# Editing a nanobody against 8-oxo-dGTP diphosphatase

The target is 8-oxo-dGTP diphosphatase from the Terrabacteria group: MITVVVALIEKDNKYLIARRSTGSQDVLGKWEFPGGKVENDETEEHAIEREIKEEFEIDIKAIRFLTNNVCEYPSKTIDLRLYECKYLSGEFHLHDHSEYLFVDKNEFINYDLCPTDIPLAEFVKEKRK

The starting nanobody, numbered sequentially along its chain, is: DVQLQESGGGSVQAGGSLTLSCTASGLVESFYYIGWYRQAPGKERELIATITPANLKTYKDSVQGRFIITRDNTGDNTKSTVTLQMNRLKPEDTAVYYCNTRAKGSSTLTWGQGTRVTVSS

Predicted structure:
């Protein structure tokens, strides 16, 4: 099982989603909560902070684990783990995404999310106020 | 509009198995997934398993490895039979189980009566 961490970054009661500009055909151009794989000898909190710095050049602090979604593919299983994160500093510079938005939790449905992120978006809509 | 019917609930001893069935009709190619939800007494409804049109399966951690979602979509993308095979059942799996679908552009879900599962210790 591969652990992947993704960030829930809030600004003014809206949440960051980003549109992929790289990756396989099934995810290219789709929106996601950004993140990446946990590396060897790395905590989940460090992994998400590192991935967001790499992908956007911003600094965040991982606050707490929120929920997960176990995704079964033919050749692998991914544990997709959502973390509440706080923006600290930096200006966005995009490396693996073509655009980003901060969106209201009720409007996630208007975006073509990666299928694995949809249950996470539903969690955010239902459990976050 | 999508028509959903749940069945297969019942009572079982802990460690037992049940298979739930959901027949869905009126689906469109733009649905994101068909999913199983459950609501235990005094608890909020929770999404526990999904299956996408491309047969990607996702599970909540509490059921992963015990529950298996499958879809039989023979010949007609507007109809599906989705099953939830529930193995090694525990008393905490006691709930009313619902199926539903997540369609592109829809912001609300309409719930049927569900199918009750009771697991006794």
């Amino acid at each position: 099982m591969i652990t992947v961490v993704v960030a829930l970054i809030e600004k003014d009661n809206k949440y960051l989603i980003a549109r992929r500009s790289t990756g396989s055909q099934d995810v290219l151009g789709k929106w996601e909560f950004p993140g990446g794989k946990v590396e060897n000898d790395e905590t989940e909190e460090h992994a998400i902070e590192r991935e967001i710095k790499e992908e956007f050049e911003i600094d965040i602090k991982a606050i707490r684990f929120l929920t997960n979604n176990v995704c079964e593919y033919p050749s692998k299983t991914i544990d997709l783990r959502l973390y509440e994160c706080k923006y600290l500093s930096g200006e966005f510079h995009l490396h693996d995404h073509s655009e980003y938005l901060f969106v209201d939790k009720n409007e996630f449905i208007n975006y073509d999310l990666c299928p694995t992120d949809i249950p996470l978006a539903e969690f955010v809509k239902e459990k976050r106020k | 509009d999508v028509q959903l019917q749940e069945s297969g609930g019942g009572s079982v001893q802990a460690g037992g198995s049940l298979t739930l069935s959901c027949t869905a009709s009126g689906l469109v190619e733009s649905f994101y997934y068909i999913g199983w939800y459950r609501q235990a007494p005094g608890k909020e409804r929770e999404l526990i398993a999904t299956i996408t049109p491309a047969n990607l399966k996702t599970y909540k951690d509490s059921v992963q490895g015990r529950f298996i979602i499958t879809r039989d979509n023979t010949g007609d993308n507007t109809k599906s039979t989705v099953t939830l095979q529930m193995n090694r059942l525990k008393p905490e799996d006691t709930a009313v189980y619902y199926c539903n679908t997540r369609a592109k552009g829809s912001s609300t879900l309409t719930w049927g009566q569900g199918t009750r599962v009771t697991v006794s210790s």

Every structure here, and every verdict on whether binding rises, falls or holds, is computed rather than measured.

## Design 1: T52Y and A103L

What is the predicted effect on binding of the nanobody edits T52Y and A103L? Decline.

In the template, the best design so far, T52 in CDR2 only grazes the target's P115, and A103 in CDR3 has no stable partner. Both edits add bulk, and the variant cannot be placed reliably on the target. Tyrosine may crowd the helix around P115, but the pair does not isolate a cause. The starting nanobody remains the template.

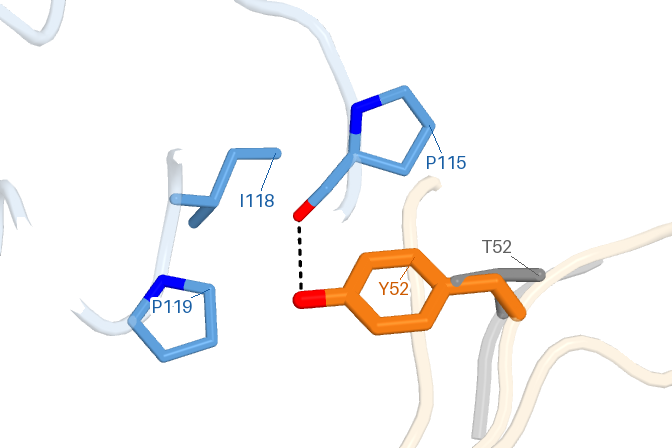
T52Y is shown near target P115, I118 and P119, with the old side chain gray, the new one orange and target residues blue. In every panel, a dashed line is a polar contact in that particular model; the text counts only contacts that most of the models share.

## Design 2: L56W and Y59Q

Are L56W and Y59Q predicted to improve binding? No, they make it much worse.

Both sit in CDR2. The binder's L56 rests against target Y73, while its Y59 forms a backbone-to-backbone hydrogen bond with target V70 and lays its ring against E72. The variant has no dependable binding geometry. Tryptophan may be too large for the leucine's place, and glutamine lacks a flat ring that could support the backbone pairing. Neither edit is kept.

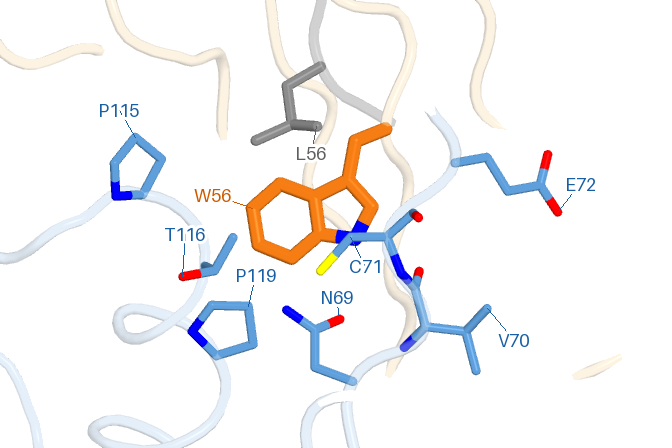
L56W is shown with the target's N69 to E72, P115, T116 and P119.

## Design 3: Y59G and S106G

How do Y59G and S106G rate as modifications to predicted binding? Very harmful, most likely.

The binder's S106, in CDR3, only brushes target I109, so it has little contact to lose. Y59 has more: glycine removes the ring lying against target E72 and loosens the backbone that bonds to V70. That makes Y59G the likelier reason the complex becomes uncertain, although two glycines arrive together. The template stands.

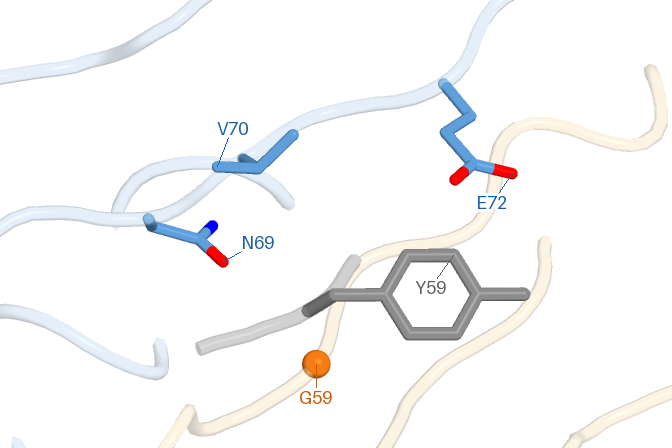
Y59G is shown with target N69, V70 and E72.

## Design 4: Y59K and G105W

Which is predicted to bind more strongly, the template or the variant with Y59K and G105W? The template, by a wide margin.

Lysine at binder position 59 could in principle pair with the target's acidic E72, but no trustworthy arrangement emerges to show it. A flexible chain may be a poor substitute for a ring here. In CDR3, tryptophan also replaces a glycine that lightly touches target I109 and could strain the loop. Both edits are dropped.

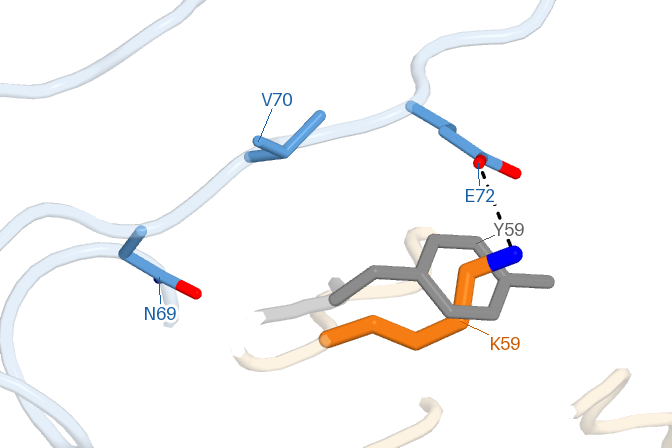
Y59K is shown beside the target's N69, V70 and E72.

## Design 5: Y33F and T58S

Can the variant with Y33F and T58S out-bind the template in the predictions? Yes, it can.

In CDR1, Y33 lies against target I118 and hydrogen-bonds to E122. Phenylalanine gives up that bond but contacts both I118 and P119, a nonpolar helical patch suited to a plain ring. In CDR2, serine at 58 keeps threonine's hydrogen bond to target N69 and its contact with C71, losing only some packing against N69. The hydroxyl thus seems dispensable at 33, and the methyl at 58. Neither edit can claim the gain alone, and both enter the template.

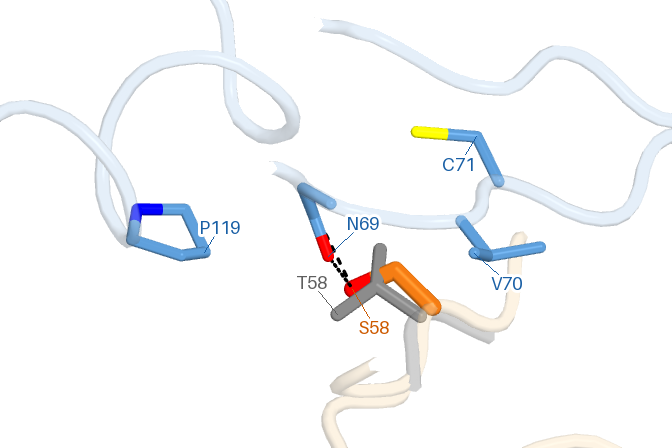
T58S is shown with target N69, V70, C71 and P119.

## Design 6: A103L and S106R

What verdict describes the predicted consequence of A103L and S106R for binding? Improvement.

The contacts do not explain it. Binder position 103 has no lasting contact with the target as either alanine or leucine, and R106 skims target I109 just as serine does. An indirect effect on the shape of CDR3 is possible. Both edits are carried forward, and leucine's acceptability here casts more suspicion on T52Y in design 1.

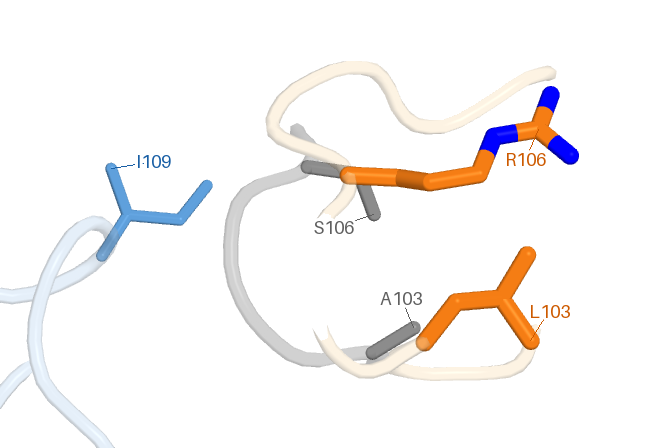
S106R and A103L are shown with target I109.

## Design 7: Y32N and F33Q

Do Y32N and F33Q improve predicted binding? No, they weaken it greatly.

In the current template, both CDR1 rings meet target I118, and Y32 also lies against target D112 and hydrogen-bonds to it. Asparagine and glutamine can form hydrogen bonds, but offer little nonpolar surface to cover an isoleucine. Losing both rings plausibly explains why the variant finds no convincing position on the target. The template is unchanged.

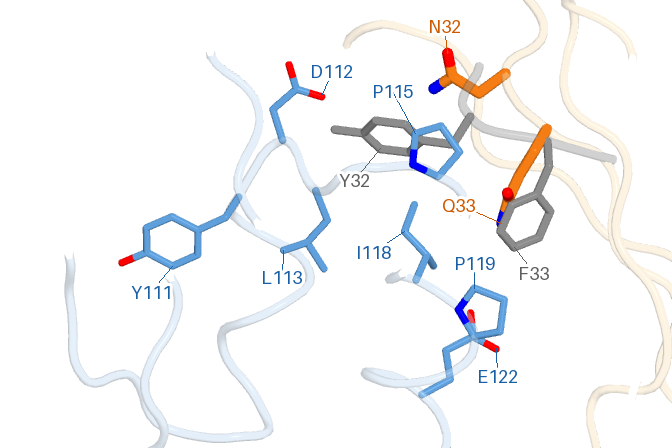
Y32N and F33Q, laid onto the earlier design's pose, are shown with target Y111 to L113, P115, I118, P119 and E122.

## Design 8: Y32R and S107P

How should Y32R and S107P be rated for their computed effect on binding? Strongly harmful, most likely.

Arginine could complement target D112, but it removes the binder ring that fits against both D112 and I118. Proline restricts the CDR3 backbone where S107 makes only glancing contact with target I109. The modelled complex is too uncertain to show the new contacts or to separate these effects, and both edits are discarded.

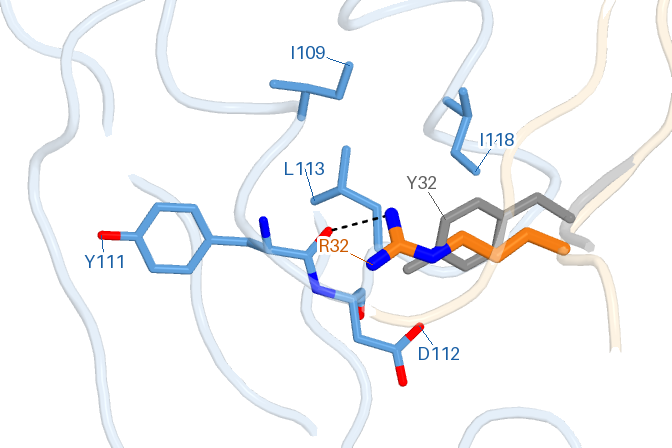
Y32R is shown with target I109, Y111, D112, L113 and I118.

## Design 9: L56R

How does L56R rank against the template in predicted binding? The template binds far more strongly.

With a single edit, the cause can be assigned. The binder's L56 sits against the ring of target Y73, and with arginine there the binding mode is no longer well defined. Together with the tryptophan in design 2, this suggests a site suited to a nonpolar side chain of moderate size. Leucine stays.

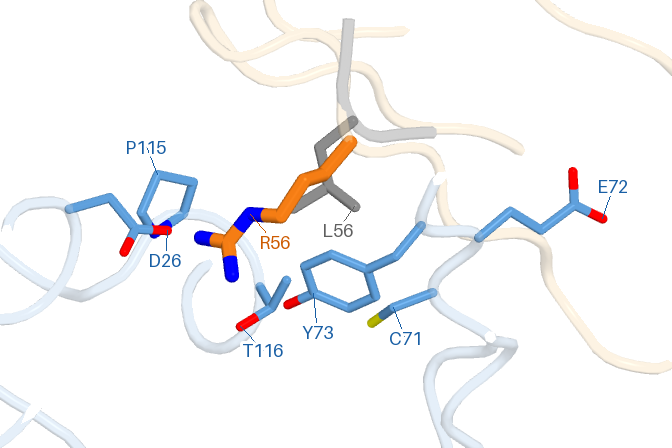
L56R, laid onto the earlier design's pose, is shown with target D26, C71 to Y73, P115 and T116.

## Design 10: Y32D and S107L

Is the variant with Y32D and S107L expected to out-bind the template? No, it falls far short.

Aspartate puts a negative charge where the binder's Y32 hydrogen-bonds to the target's own aspartate, D112, and it offers little to I118. Repulsion and lost packing are plausible causes, though the variant's placement is too doubtful to confirm them. S107L, at the fringe near target I109, may also contribute. Neither is retained.

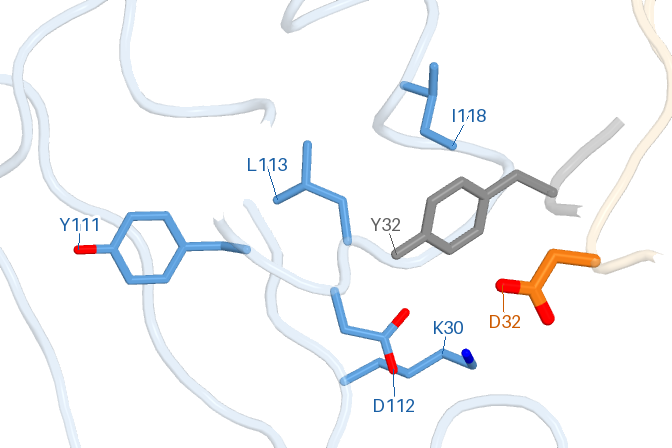
Y32D is shown with target K30, Y111, D112, L113 and I118.

## Design 11: Y32K and K57V

What do Y32K and K57V do to predicted binding? Decline, and a steep one.

The binder's K57 hydrogen-bonds to target E72 through the backbones, which valine could in principle also do. Lysine at 32 has the charge to complement target D112, but lacks tyrosine's broad face for I118. No clear complex results. Since both charges fare badly at 32, shape may matter more than charge, though K57V remains a possible cause. The template carries on.

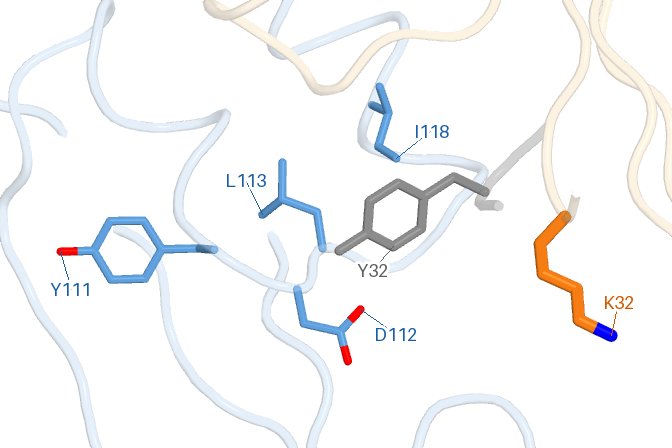
Y32K, laid onto the earlier design's pose, is shown with target Y111, D112, L113 and I118.

## Design 12: F31I and T108E

Are F31I and T108E expected to improve binding? No, they make it worse.

Binder position 31 makes no consistent target contact before or after. T108 has none either, but glutamate reaches the target and forms a salt bridge with K125, while also approaching the acidic E122 and E126. Repulsion probably outweighs both that bridge and the new packing of binder Y37 against E122, although F31I could also disturb CDR1. Both edits are left behind.

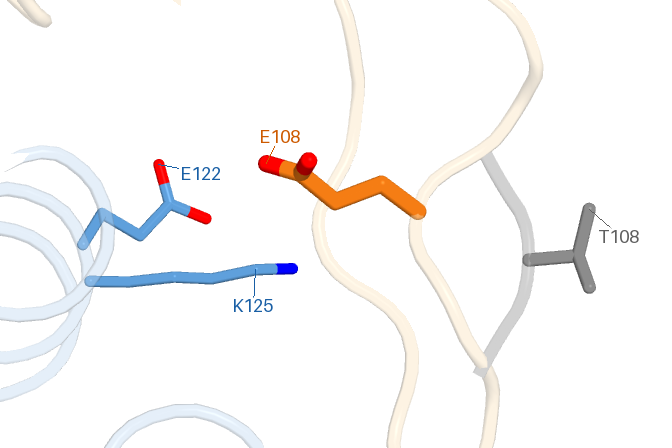
T108E is shown with target E122 and K125.

## Design 13: F33D and S107T

What rating do F33D and S107T earn for predicted binding? Severely harmful, most likely.

S107T adds only a methyl group at the edge of the interface, near target I109. F33D is more drastic, replacing the binder ring against target I118 with a negative charge not far from E122. It is the more probable reason that no credible pose is found, though it is not tested alone. The template keeps F33 and S107.

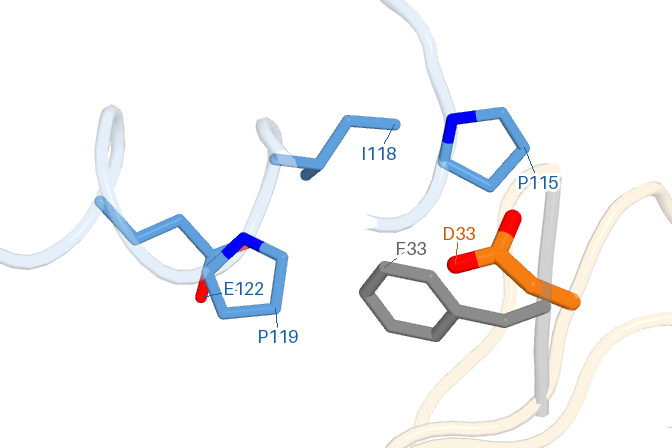
F33D, laid onto the earlier design's pose, is shown with target P115, I118, P119 and E122.

## Design 14: Y32L and Y59K

Which appears to bind more strongly in the computation, the template or the Y32L and Y59K variant? The template, by far.

Leucine keeps binder position 32 nonpolar for target I118, but cannot make tyrosine's hydrogen bond to D112. Lysine at 59 again removes the ring beside target E72. With an aromatic residue gone from each of two contact patches, the nanobody's position is unresolved, and either loss could be responsible. Both tyrosines stay.

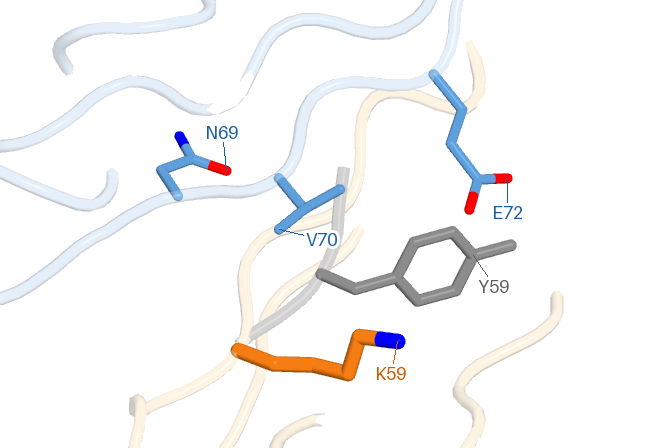
Y59K is shown against target N69, V70 and E72.

## Design 15: Y59F

Can Y59F out-bind the template, as modelled? Yes, it can.

The binder's F59 preserves both the backbone hydrogen bond to target V70 and the packing against E72. Elsewhere, binder F33 regains contact with target P119, which had lapsed since design 5. The hydroxyl at 59 appears unnecessary, and the designs with glutamine, glycine and lysine suggest that the ring is what counts. The local contacts do not explain the gain, though a small shift in seating might. Y59F joins the template.

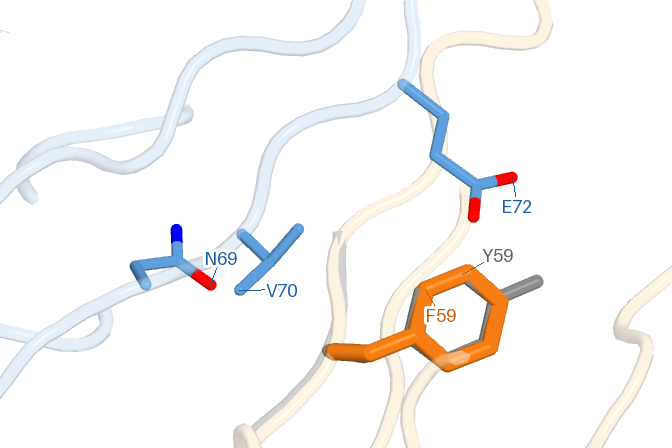
Y59F is shown with target N69, V70 and E72.

## Design 16: Y32R and K104I

Which word sums up the predicted binding consequence of Y32R and K104I? Decline.

The binder's R32 keeps contact with target I118, replaces tyrosine's hydrogen bond to D112 with a salt bridge, and bonds to the backbone of L113. In CDR3, K104I removes a positive charge near target K30 and adds packing against D112. However, R32 brings its own positive charge close to K30. The repulsion may simply have moved, while the ring is lost, so the extra bonds do not seem to compensate. Neither edit is adopted.

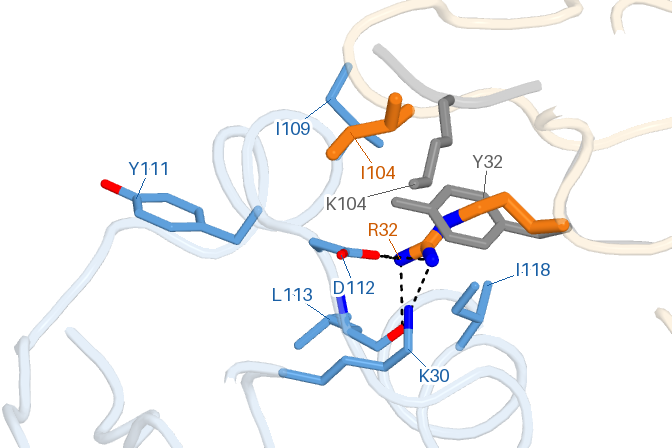
Y32R and K104I are shown with target K30, I109, Y111 to L113 and I118.

## Design 17: T52Y and K104I

Do T52Y and K104I improve computed binding? No, they make it much worse.

The binder's Y52 presses against target P115 and T116, where threonine only grazes P115. Its I104 sheds the charge near target K30 but scarcely reaches D112, and framework Q64 gains a hydrogen bond to target E72. These contacts do not account for the loss. Both designs with T52Y fall behind, hinting that a ring here displaces the nanobody, but the same record of losses holds for K104I. The template is kept.

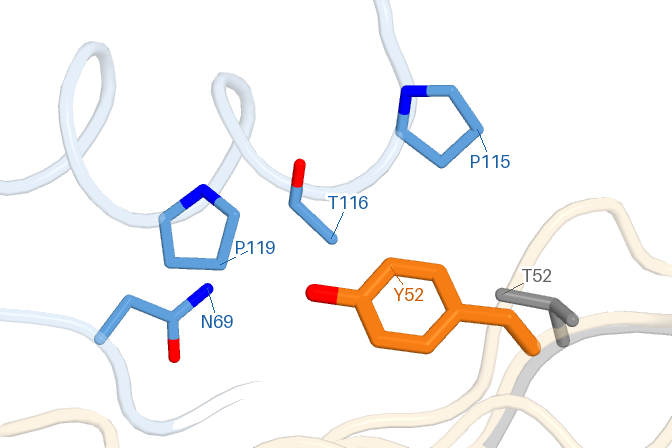
T52Y is shown with target N69, P115, T116 and P119.

## The resulting nanobody

Design 15 is the best overall, carrying Y33F, T58S, Y59F, A103L and S106R. It is predicted to bind far better than the starting nanobody, and its modelled interface is moderately confident.

Its sequence is: DVQLQESGGGSVQAGGSLTLSCTASGLVESFYFIGWYRQAPGKERELIATITPANLKSFKDSVQGRFIITRDNTGDNTKSTVTLQMNRLKPEDTAVYYCNTRLKGRSTLTWGQGTRVTVSS

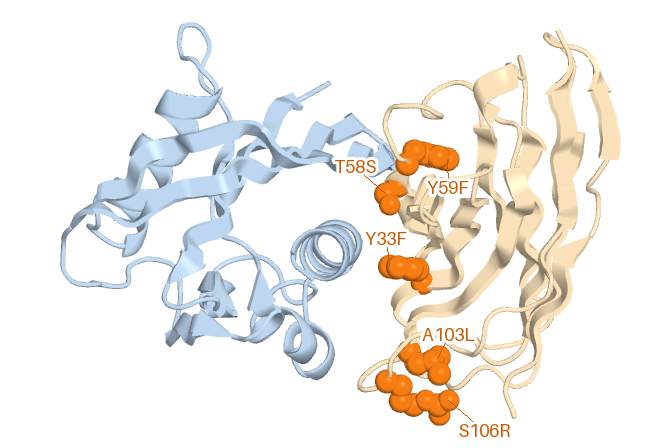
The whole final complex is shown with the target pale blue, the binder pale orange and side chains that differ from the start as orange spheres.

## What this target wants from a binder

Along the target's strand from N69 to Y73, the predictions favor backbone pairing by binder positions 57 and 59. They favor an aromatic ring at 59, with phenylalanine ahead of tyrosine, a small hydroxyl-bearing residue at 58 for target N69, and leucine at 56 against target Y73 and T116.

Around target I118 and P119, they favor nonpolar cover from binder Y32, F33 and framework L47. Polar partners complete the patch: Y32 bonds to target D112, while binder Y37 and R102 engage target E122 through a hydrogen bond and a salt bridge. Y37, L47 and R102 are never edited, so their importance is inferred from contacts alone.

The predictions disfavor arginine at binder position 56 and, with less certainty because the edits come in pairs, losing the rings at 32, 33 or 59, adding bulk at 52 or 56, and placing an acid at 108 near target E122 and E126. Extra contacts, even salt bridges, do not reliably raise predicted binding. The gains come from conservative edits at the interface and from CDR3 edits that hardly touch it.